# Interface mutations in an antibody Fv designed against an acyl-CoA thioester hydrolase

## The starting interface

The starting design was a 227-residue antibody Fv modelled against an acyl-CoA thioester hydrolase from Gammaproteobacteria, with both variable domains touching the target. Nothing was tested experimentally: all structures and effects on binding were computed.

Target sequence: MGHINNTVLPMWFESARSGIFQIFNPGLDLAKWNLILRKIDVDFLAQTYYEYPAQVRTRIGHIGQSSFVVEHELWQRDQKTATGSAVMIFFDYNTQQKLEIPADIRAELQKLS

Starting design: VH: QVQLQESGPGLVKPSQTLSLTCSFSGFPLIGLILGIGWIRQPSGKGLEWLAHISGDDVKNYNPSLKSRLTISKDTSKNQVSLKITSVTAADTAVYFCARLFPPVSVFWSWGQGTLVTVSS VL: DIQMTQSTSSLSASVGDRVTITCRASQSISNRLNWYQQKPGKAVKLLIYWAKTLNSGVPSRFSGSGSGTDYTLTISSLQQEDFATYFCQQGLNLPFTFGQGTKLEIK

The predicted pose of the binder on its target:
């Protein structure tokens, strides 16, 4: 079997979001986690093979008051083989309330647009 | 303080259905961000993930046992249940429930486990 | 399925020793590697997640390292309470899979 299966890509895209998690939670402390995943999508455009290097390219799309969109592309051998997105919410797990994205965090997200 | 406690029958006869309950406290099982998973450890062997369920009722099962497993939750009682049908001696194990944190794919907090023996 | 291999099933050491436990994945797991401690009659404890991040409340003598397929748990100065079985677990793909464990025993 040379192809990746369709359950792998969402997990690879989630792994690629680690830098964004660190913007909101520099220590990646489970007790201080402050992001909620609202929605994901993945479009499979071509086969992706285990034996060749693959690159996830990640950018920030729309930035709302409490939410933002992370956009992913999977590339292999100069071909885009998949795309994906995730809608993330800045969230206080203790109060169960959305939080407004602070200006300094918004600026960091904008650098990744 | 987060607590999880497994309860089960102790002894089950072959071909019967094994029913397990995880009672938990100290955190809400709501939304997409938390789950409860089941992991088992046969005597003298390693750990095997069986299934997990999220607060939004998203369910995943180990494919090797998928046809025999059913996971469900009762959020009003803070309970998650696992059923395993058509048990054999190979299902003898200590059964753990654990709090899953899906964004990291880690079992953050575990119960102490409950032994289930499948024997005639 | 991603197989996780802990090549050493049992390891003997003395209090104060530096101990290293290894874990190998059958394919690259992009640092989605967690370490757990198991003692008889007690709940399993999370030590380290994402290969290197120490869980809150875990003593600083524990550390994780590695990348790709090869990962290591290190205890810098072994204490009496550290005698236990240690498991690695990959969180990249379903099914989630564990190493078979490394039992750390008193020498």
């Amino acid at each position: 079997m040379g192809h990746i299966n369709n359950t792998v890509l969402p997990m690879w895209f989630e792994s690629a979001r680690s830098g964004i998690f660190q913007i909101f939670n520099p220590g990646l402390d489970l007790a201080k986690w402050n992001l909620i995943l609202r929605k994901i999508d993945v479009d499979f455009l071509a086969q992706t093979y285990y034996e060749y290097p693959a690159q996830v390219r990640t950018r920030i799309g729309h930035i709302g008051q409490s939410s933002f969109v992370v956009e992913h592309e999977l590339w292999q051998r100069d071909q885009k083989t998949a795309t994906g997105s995730a809608v993330m919410i800045f969230f206080d797990y203790n109060t169960q309330q959305k939080l407004e994205i602070p200006a300094d965090i918004r600026a960091e997200l904008q650098k990744l647009s | 303080q987060v607590q999880l406690q497994e309860s089960g029958p102790g002894l089950v006869k072959p071909s019967q259905t094994l029913s397990l309950t995880c009672s938990f406290s100290g955190f809400p099982l709501i939304g997409l961000i938390l789950g409860i998973g089941w992991i088992r450890q046969p005597s003298g062997k390693g750990l095997e993930w069986l299934a997990h369920i999220s607060g939004d009722d998203v369910k995943n099962y180990n494919p090797s046992l998928k046809s025999r497993l059913t996971i469900s939750k009762d959020t009003s009682k803070n309970q998650v249940s696992l059923k395993i049908t058509s048990v054999t001696a190979a299902d003898t194990a200590v059964y753990f429930c654990a709090r899953l944190f899906p964004p990291v794919s880690v079992f953050w907090s575990w119960g102490q486990g409950t032994l289930v023996t499948v024997s005639s | 399925d991603i197989q996780m291999t802990q090549s050493t099933s049992s390891l003997s050491a003395s209090v104060g020793d530096r101990v290293t436990i290894t874990c190998r994945a059958s394919q690259s797991i992009s640092n989605r590697l967690n370490w757990y401690q198991q003692k008889p009659g007690k709940a399993v404890k999370l030590l380290i997640y994402w290969a290197k991040t120490l869980n809150s409340g875990v003593p600083s003598r524990f550390s994780g390292s590695g990348s790709g397929t090869d990962y290591t748990l290190t205890i810098s100065s072994l204490q009496q309470e550290d005698f236990a079985t240690y498991f690695c677990q990959q969180g990249l793909n379903l099914p989630f899979t564990f190493g078979q464990g490394t039992k750390l025993e008193i020498k």

Binder residues carry the prefix H: (heavy chain) or L: (light chain), and unprefixed residues belong to the target. Numbering is sequential along each chain and follows no antibody scheme.

In CDR-H1, H:Leu32 lay against Leu37, and H:Ile33 against Ile36 and Tyr93. CDR-H3 covered a target loop, where H:Phe101, H:Pro103 and H:Val104 gathered around Trp33, H:Phe101 also met Leu30, and H:Trp108 rested on Leu30 and Ala31. The framework residue L:Tyr49 engaged the same loop, while L:Trp50 spanned Leu28 and Ser18. Along a helical stretch of the target, L:Asn93 met Val8, L:Phe96 met Met11, L:Leu92 met Trp12 and L:Arg32 met Ser15.

Each round mutated the baseline, meaning the best design up to that point, and was judged against it.

## Light-chain contacts and CDR-H1

Round 1 tried L:R32L/L:N93Y, replacing the residues that touched Ser15 and Val8, respectively. Predicted binding dropped, and the pair was set aside. The variant could not be placed reliably on the target. Leucine may have suited the polar surface around Ser15 poorly, or tyrosine may have been too bulky near Val8, but the two effects were not separated.

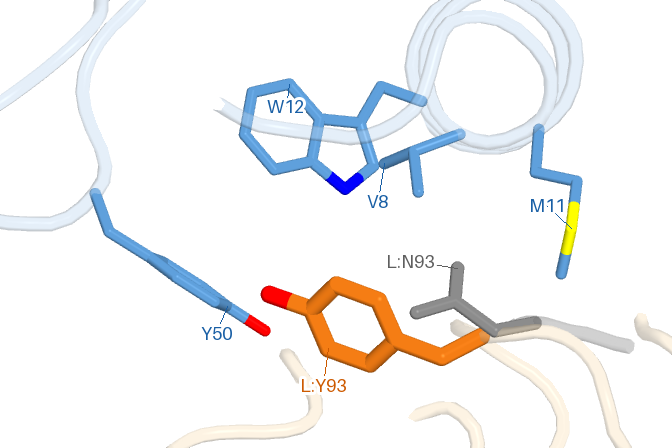
L:N93Y is shown near target Val8, Met11, Trp12 and Tyr50, with the old side chain gray, the new one orange and target residues blue. The close-ups each come from a single predicted structure, whose polar contacts are dashed; only those that persist from model to model count as bonds in the text.

Round 2 evaluated L:Y49N, at a tyrosine that hydrogen-bonded to the Leu28 backbone and leaned on Leu30. This binder was predicted to bind far more weakly than the baseline, so tyrosine stayed. No dependable pose emerged. Asparagine can form hydrogen bonds, but it was probably too short to reach the same backbone, and it had no ring to lay against Leu30.

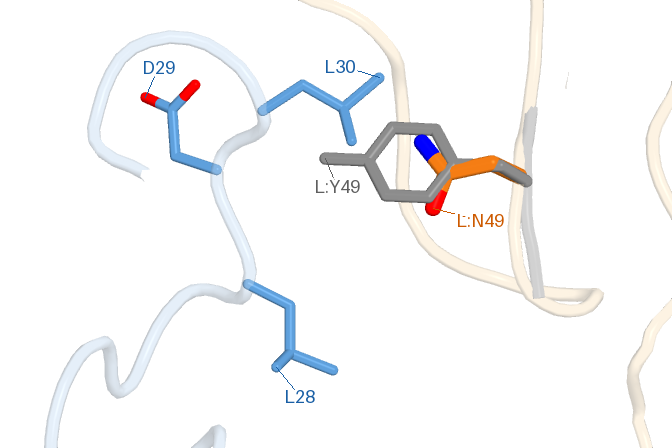
L:Y49N is shown with target Leu28, Asp29 and Leu30, the variant superposed on the earlier design's pose.

Round 3 introduced H:L32G, removing the side chain that rested on Leu37. Computationally, the variant bound less favorably than the baseline and was discarded. Its position on the target was uncertain. Glycine presumably gave up the hydrophobic contact and may also have made CDR-H1 more flexible.

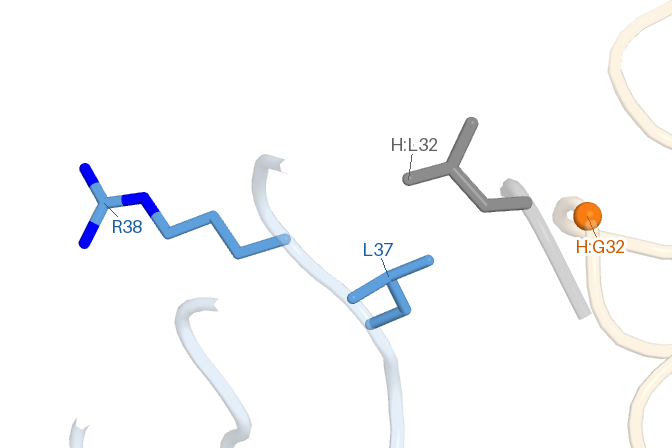
H:L32G is shown with target Leu37 and Arg38.

In round 4 the binder was altered by L:R32E, reversing the charge of the residue beside Ser15. Its modelled grip loosened, and arginine was retained. Although the new contacts could not be assigned with confidence, Glu14 lay nearby, making repulsion between two carboxylates a plausible cause.

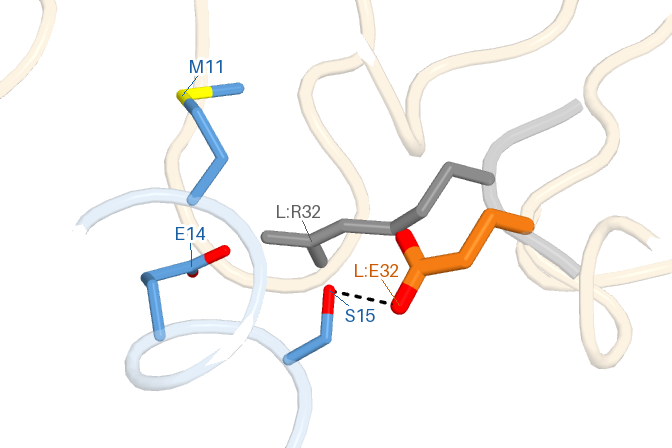
L:R32E is shown with target Met11, Glu14 and Ser15.

## Peripheral positions and the Trp33 patch

Round 5 made H:N60F at a CDR-H2 position with no persistent target contact. Against the baseline, the variant roughly tied on predicted affinity and was not adopted. Phenylalanine formed no lasting contact either, suggesting that the added hydrophobic surface was too remote to matter.

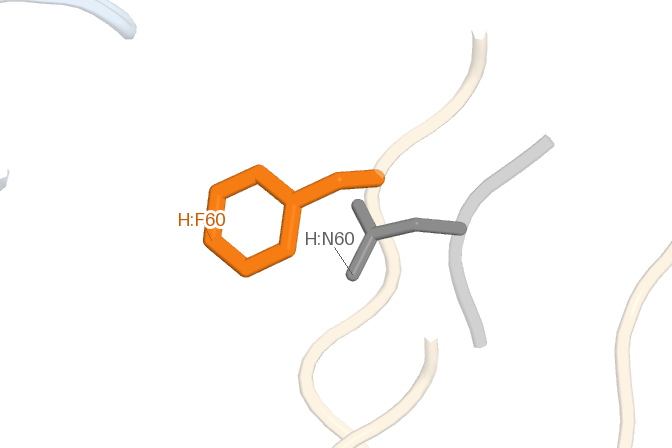
H:N60F is shown, with no target residue near enough to be drawn.

Round 6 placed L:G91Q in CDR-L3, where glycine had only grazed Met11. Assessed against the target, the variant showed a loss in computed affinity, and the baseline stood. No well-defined complex was obtained. There may have been too little room for glutamine, or the loop may have needed a backbone conformation that favors glycine.

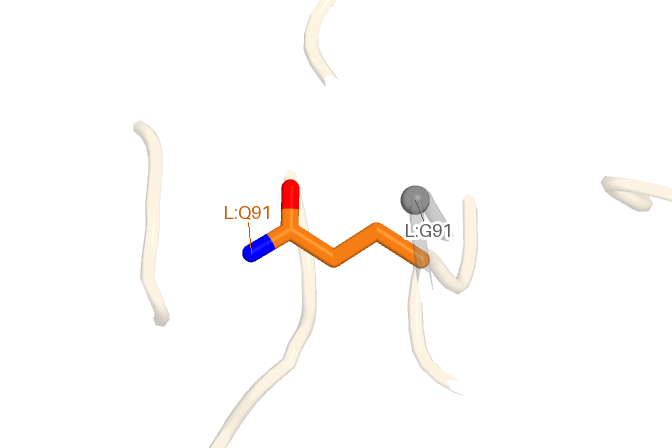
L:G91Q is shown, with no target residue within drawing range.

Round 7 tried H:P103N, at the proline lying on Trp33. Binding fell, according to the model, and the mutation was dropped. The variant had no reliable pose. Proline both restrains a loop and offers a nonpolar ring to an aromatic face, and the polar, more flexible asparagine probably did neither job well.

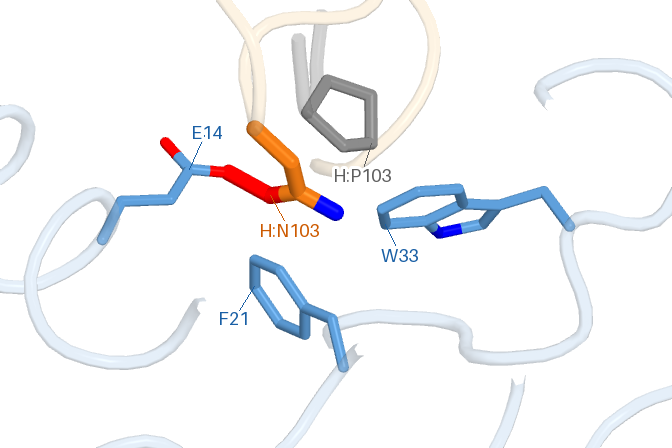
H:P103N is shown with target Glu14, Phe21 and Trp33.

Round 8 evaluated H:I33M/H:V104I, where the isoleucine had touched Ile36 and Tyr93 and the valine Trp33. This binder was expected to bind about as strongly as the baseline, and neither mutation was kept. H:Met33 reached Phe21, Trp33, Leu35, Ile36, Leu37 and Met88 but left Tyr93, while H:Ile104 merely brushed Leu30. Gains at one position may have offset losses at the other, or the cost of ordering a flexible methionine may have absorbed the benefit of its broader packing.

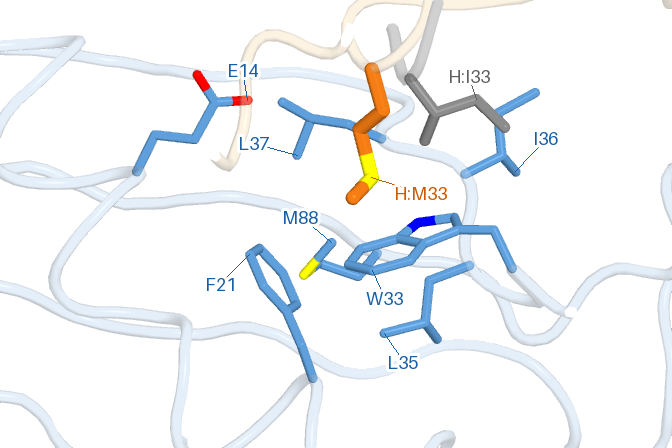
H:I33M is shown with target Glu14, Phe21, Trp33, Leu35, Ile36, Leu37 and Met88, the old binder superposed on the new pose.

## The Met11 patch and the heavy-chain rim

Round 9 combined H:I30P/L:N93L. The isoleucine had made only glancing contact with Gln96, and the asparagine had rested on Val8. Computationally, the double mutant bound more favorably than the baseline and replaced it.

H:Pro30 settled against Gln96 and L:Leu93 against Met11, and the pose shifted. H:Ile33 gained contact with Phe91, while L:Trp50 exchanged Ser18 for Trp33. Proline may have stiffened CDR-H1, and leucine was a plausible partner for the nonpolar methionine, but neither mutation could be credited alone.

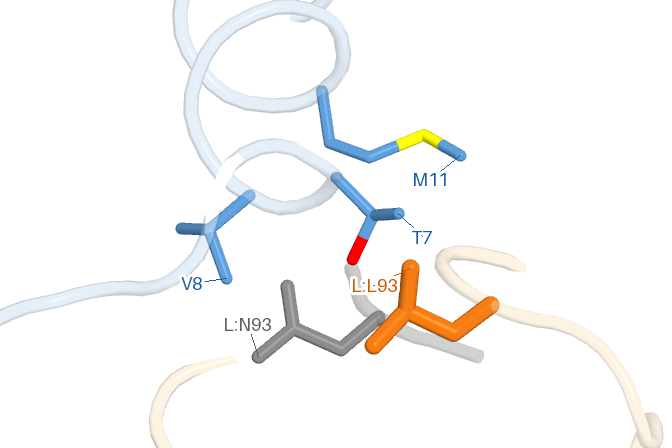
L:N93L is shown with target Thr7, Val8 and Met11.

In round 10 the binder was altered by L:L92F, at a leucine that by then only skimmed Met11. Its predicted hold tightened, and the mutation was carried forward. L:Phe92 packed against Met11, probably because the larger ring closed a gap. Aromatic rings also pair well with the polarizable sulfur of methionine.

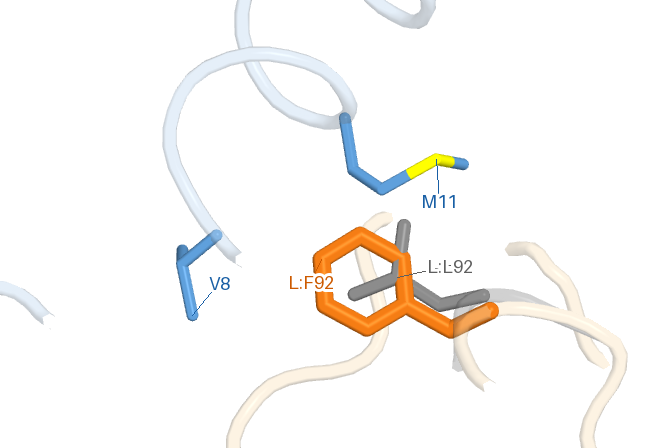
L:L92F is shown with target Val8 and Met11.

Round 11 made H:L34W, at a CDR-H1 leucine that had no stable contact with the target. The variant was about level with the baseline on modelled affinity and was not retained. Tryptophan just reached Tyr93, apparently burying too little surface to help.

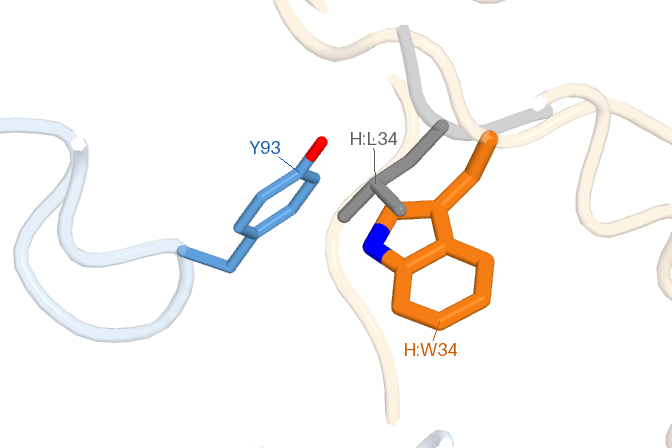
H:L34W is shown with target Tyr93.

Round 12 introduced H:W108V, shrinking the residue that covered Leu30 and Ala31. Assessed against the target, the variant showed essentially no change in predicted affinity, and tryptophan remained. Valine kept the Leu30 contact but not that with Ala31, and L:Trp50 lost a contact with Phe21. A smaller hydrophobic residue thus seemed sufficient here, perhaps because it still met Leu30.

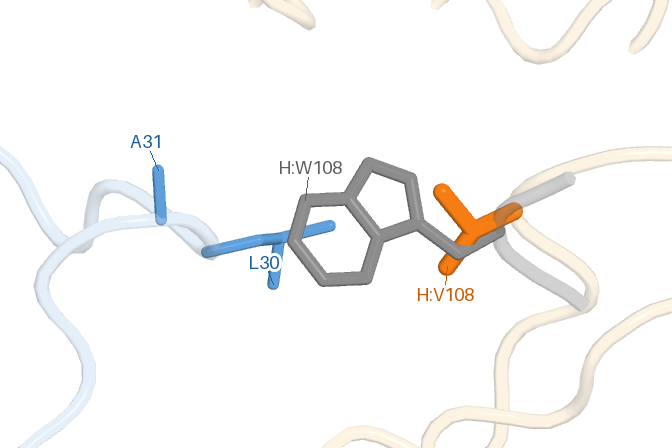
H:W108V is shown with target Leu30 and Ala31.

## CDR-H3, CDR-L1 and neighboring contacts

Round 13 tried H:P103Y/L:Q27F. The proline had lain on Trp33, whereas the glutamine had no consistent partner on the target. Predicted binding rose, and the variant became the baseline. H:Tyr103 packed against Ile36 and Leu37 and hydrogen-bonded to the Leu37 backbone, while L:Phe27 reached Val8. Either aromatic residue could have supplied the gain by covering nonpolar surface, and this round alone did not distinguish them.

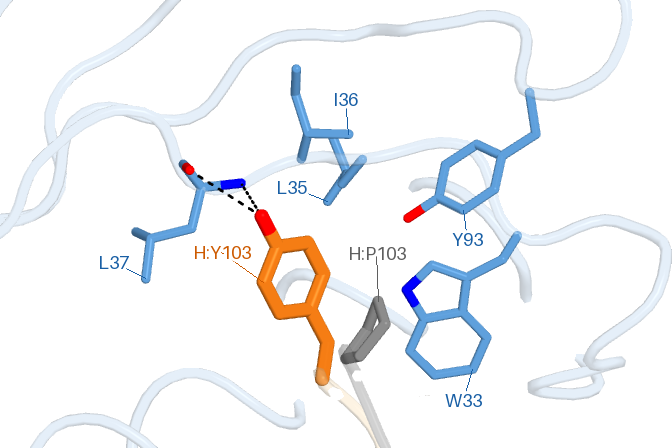
H:P103Y is shown with target Trp33, Leu35, Ile36, Leu37 and Tyr93.

Round 14 evaluated H:S105R, at a CDR-H3 serine without sustained target contact. This binder was predicted to bind more strongly than the baseline and was adopted. H:Arg105 lay along Met11 and formed a salt bridge with Glu14. Arginine probably suited this mixed surface because its aliphatic stem could meet the methionine while its charged tip reached the carboxylate.

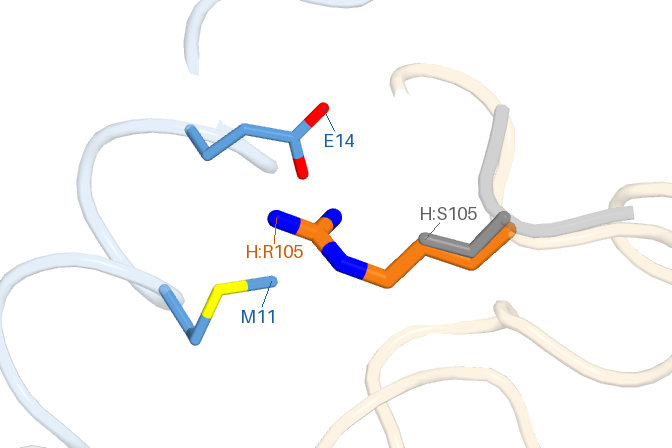
H:S105R is shown with target Met11 and Glu14.

Round 15 combined H:I33E/L:R32D. In the baseline, H:Ile33 rested on Tyr93, and L:Arg32 formed a salt bridge with Glu14, touched Ser15 and hydrogen-bonded to Ser18. Computationally, the variant bound far less favorably and was rejected.

H:Glu33 lay against Ile36 and Leu37, and L:Asp32 made only a hydrogen bond to Ser15. Elsewhere, H:Tyr103 gained contact with Trp33, L:Tyr49 packed against Leu28, and H:Arg105 hydrogen-bonded to Ser15. However, L:Phe27 parted from Val8, L:Trp50 from Trp33 and L:Phe92 from Met11. The likely penalties were a charge placed among hydrophobic residues and a salt bridge replaced by like charges. The latter agreed with round 4, although the share of each mutation remained unknown.

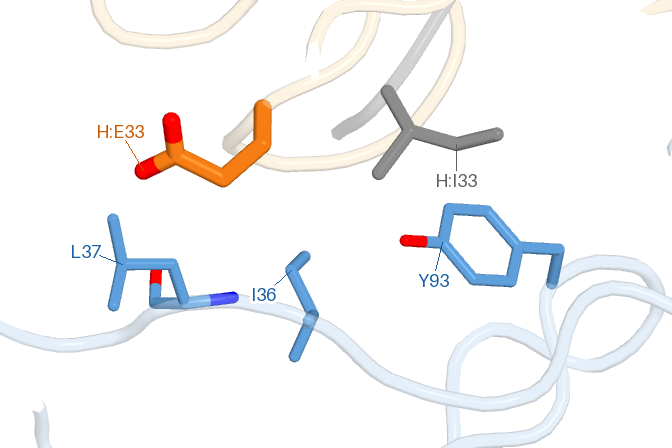
H:I33E is shown with target Ile36, Leu37 and Tyr93.

In round 16 the binder was altered by H:Y103P, restoring proline in place of a tyrosine that then rested on Leu37. Its modelled grip tightened, and the mutation was kept. H:Pro103 again sat on Trp33. Proline had now outranked both asparagine and tyrosine in single substitutions, plausibly through its rigidity and its fit against the indole ring. The gain in round 13 therefore probably came from L:Q27F, although the intervening arrival of H:Arg105 could have changed what the loop preferred.

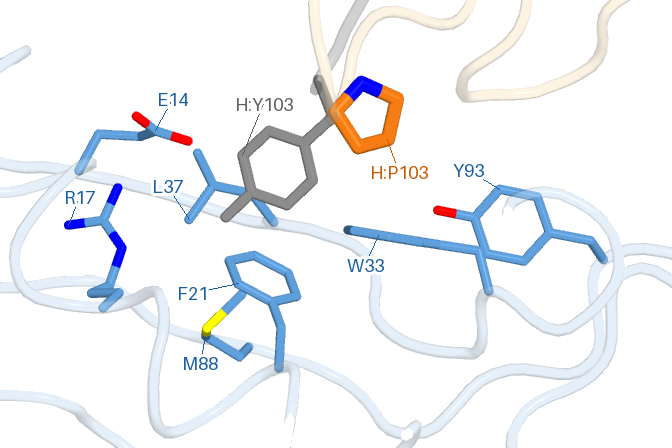
H:Y103P is shown with target Glu14, Arg17, Phe21, Trp33, Leu37, Met88 and Tyr93.

## The interface as a whole

The round 16 variant was the best design overall. It ranked far above the start in predicted binding, and its interface was modelled with confidence. It differed from the start by H:I30P/H:S105R/L:Q27F/L:L92F/L:N93L.

Final design: VH: QVQLQESGPGLVKPSQTLSLTCSFSGFPLPGLILGIGWIRQPSGKGLEWLAHISGDDVKNYNPSLKSRLTISKDTSKNQVSLKITSVTAADTAVYFCARLFPPVRVFWSWGQGTLVTVSS VL: DIQMTQSTSSLSASVGDRVTITCRASFSISNRLNWYQQKPGKAVKLLIYWAKTLNSGVPSRFSGSGSGTDYTLTISSLQQEDFATYFCQQGFLLPFTFGQGTKLEIK

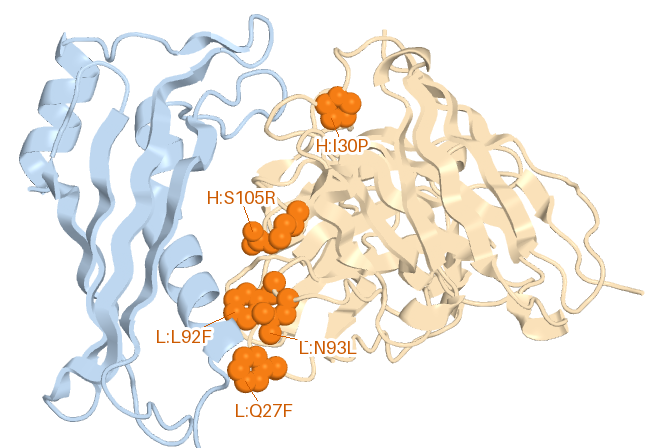
The final complex is shown with the target pale blue, the binder pale orange and the side chains that differ from the start as orange spheres.

On the target loop from Leu28 to Trp33, the predictions favored aromatic and compact nonpolar side chains. L:Tyr49 hydrogen-bonded to the backbone of Leu28 and Leu30, and H:Pro103 lay on Trp33, with H:Phe101, H:Val104 and L:Trp50 completing the cluster. Either tryptophan or valine served at H:108.

On the helical surface, they favored hydrophobic cover alongside positive charge. L:Phe27 met Val8, and L:Phe92 spanned Val8, Met11 and Trp12, while H:Arg105 and L:Arg32 both paired with Glu14. Near Phe91 and Tyr93, the preferred design kept the nonpolar side chains of H:Leu32 and H:Ile33.

The predictions argued against an acidic residue at L:32 and possibly at H:33, asparagine at L:49 or H:103, glycine at H:32, and glutamine in place of L:Gly91. Larger aromatic residues at H:34 and H:60, which reached the target scarcely or not at all, brought no expected benefit.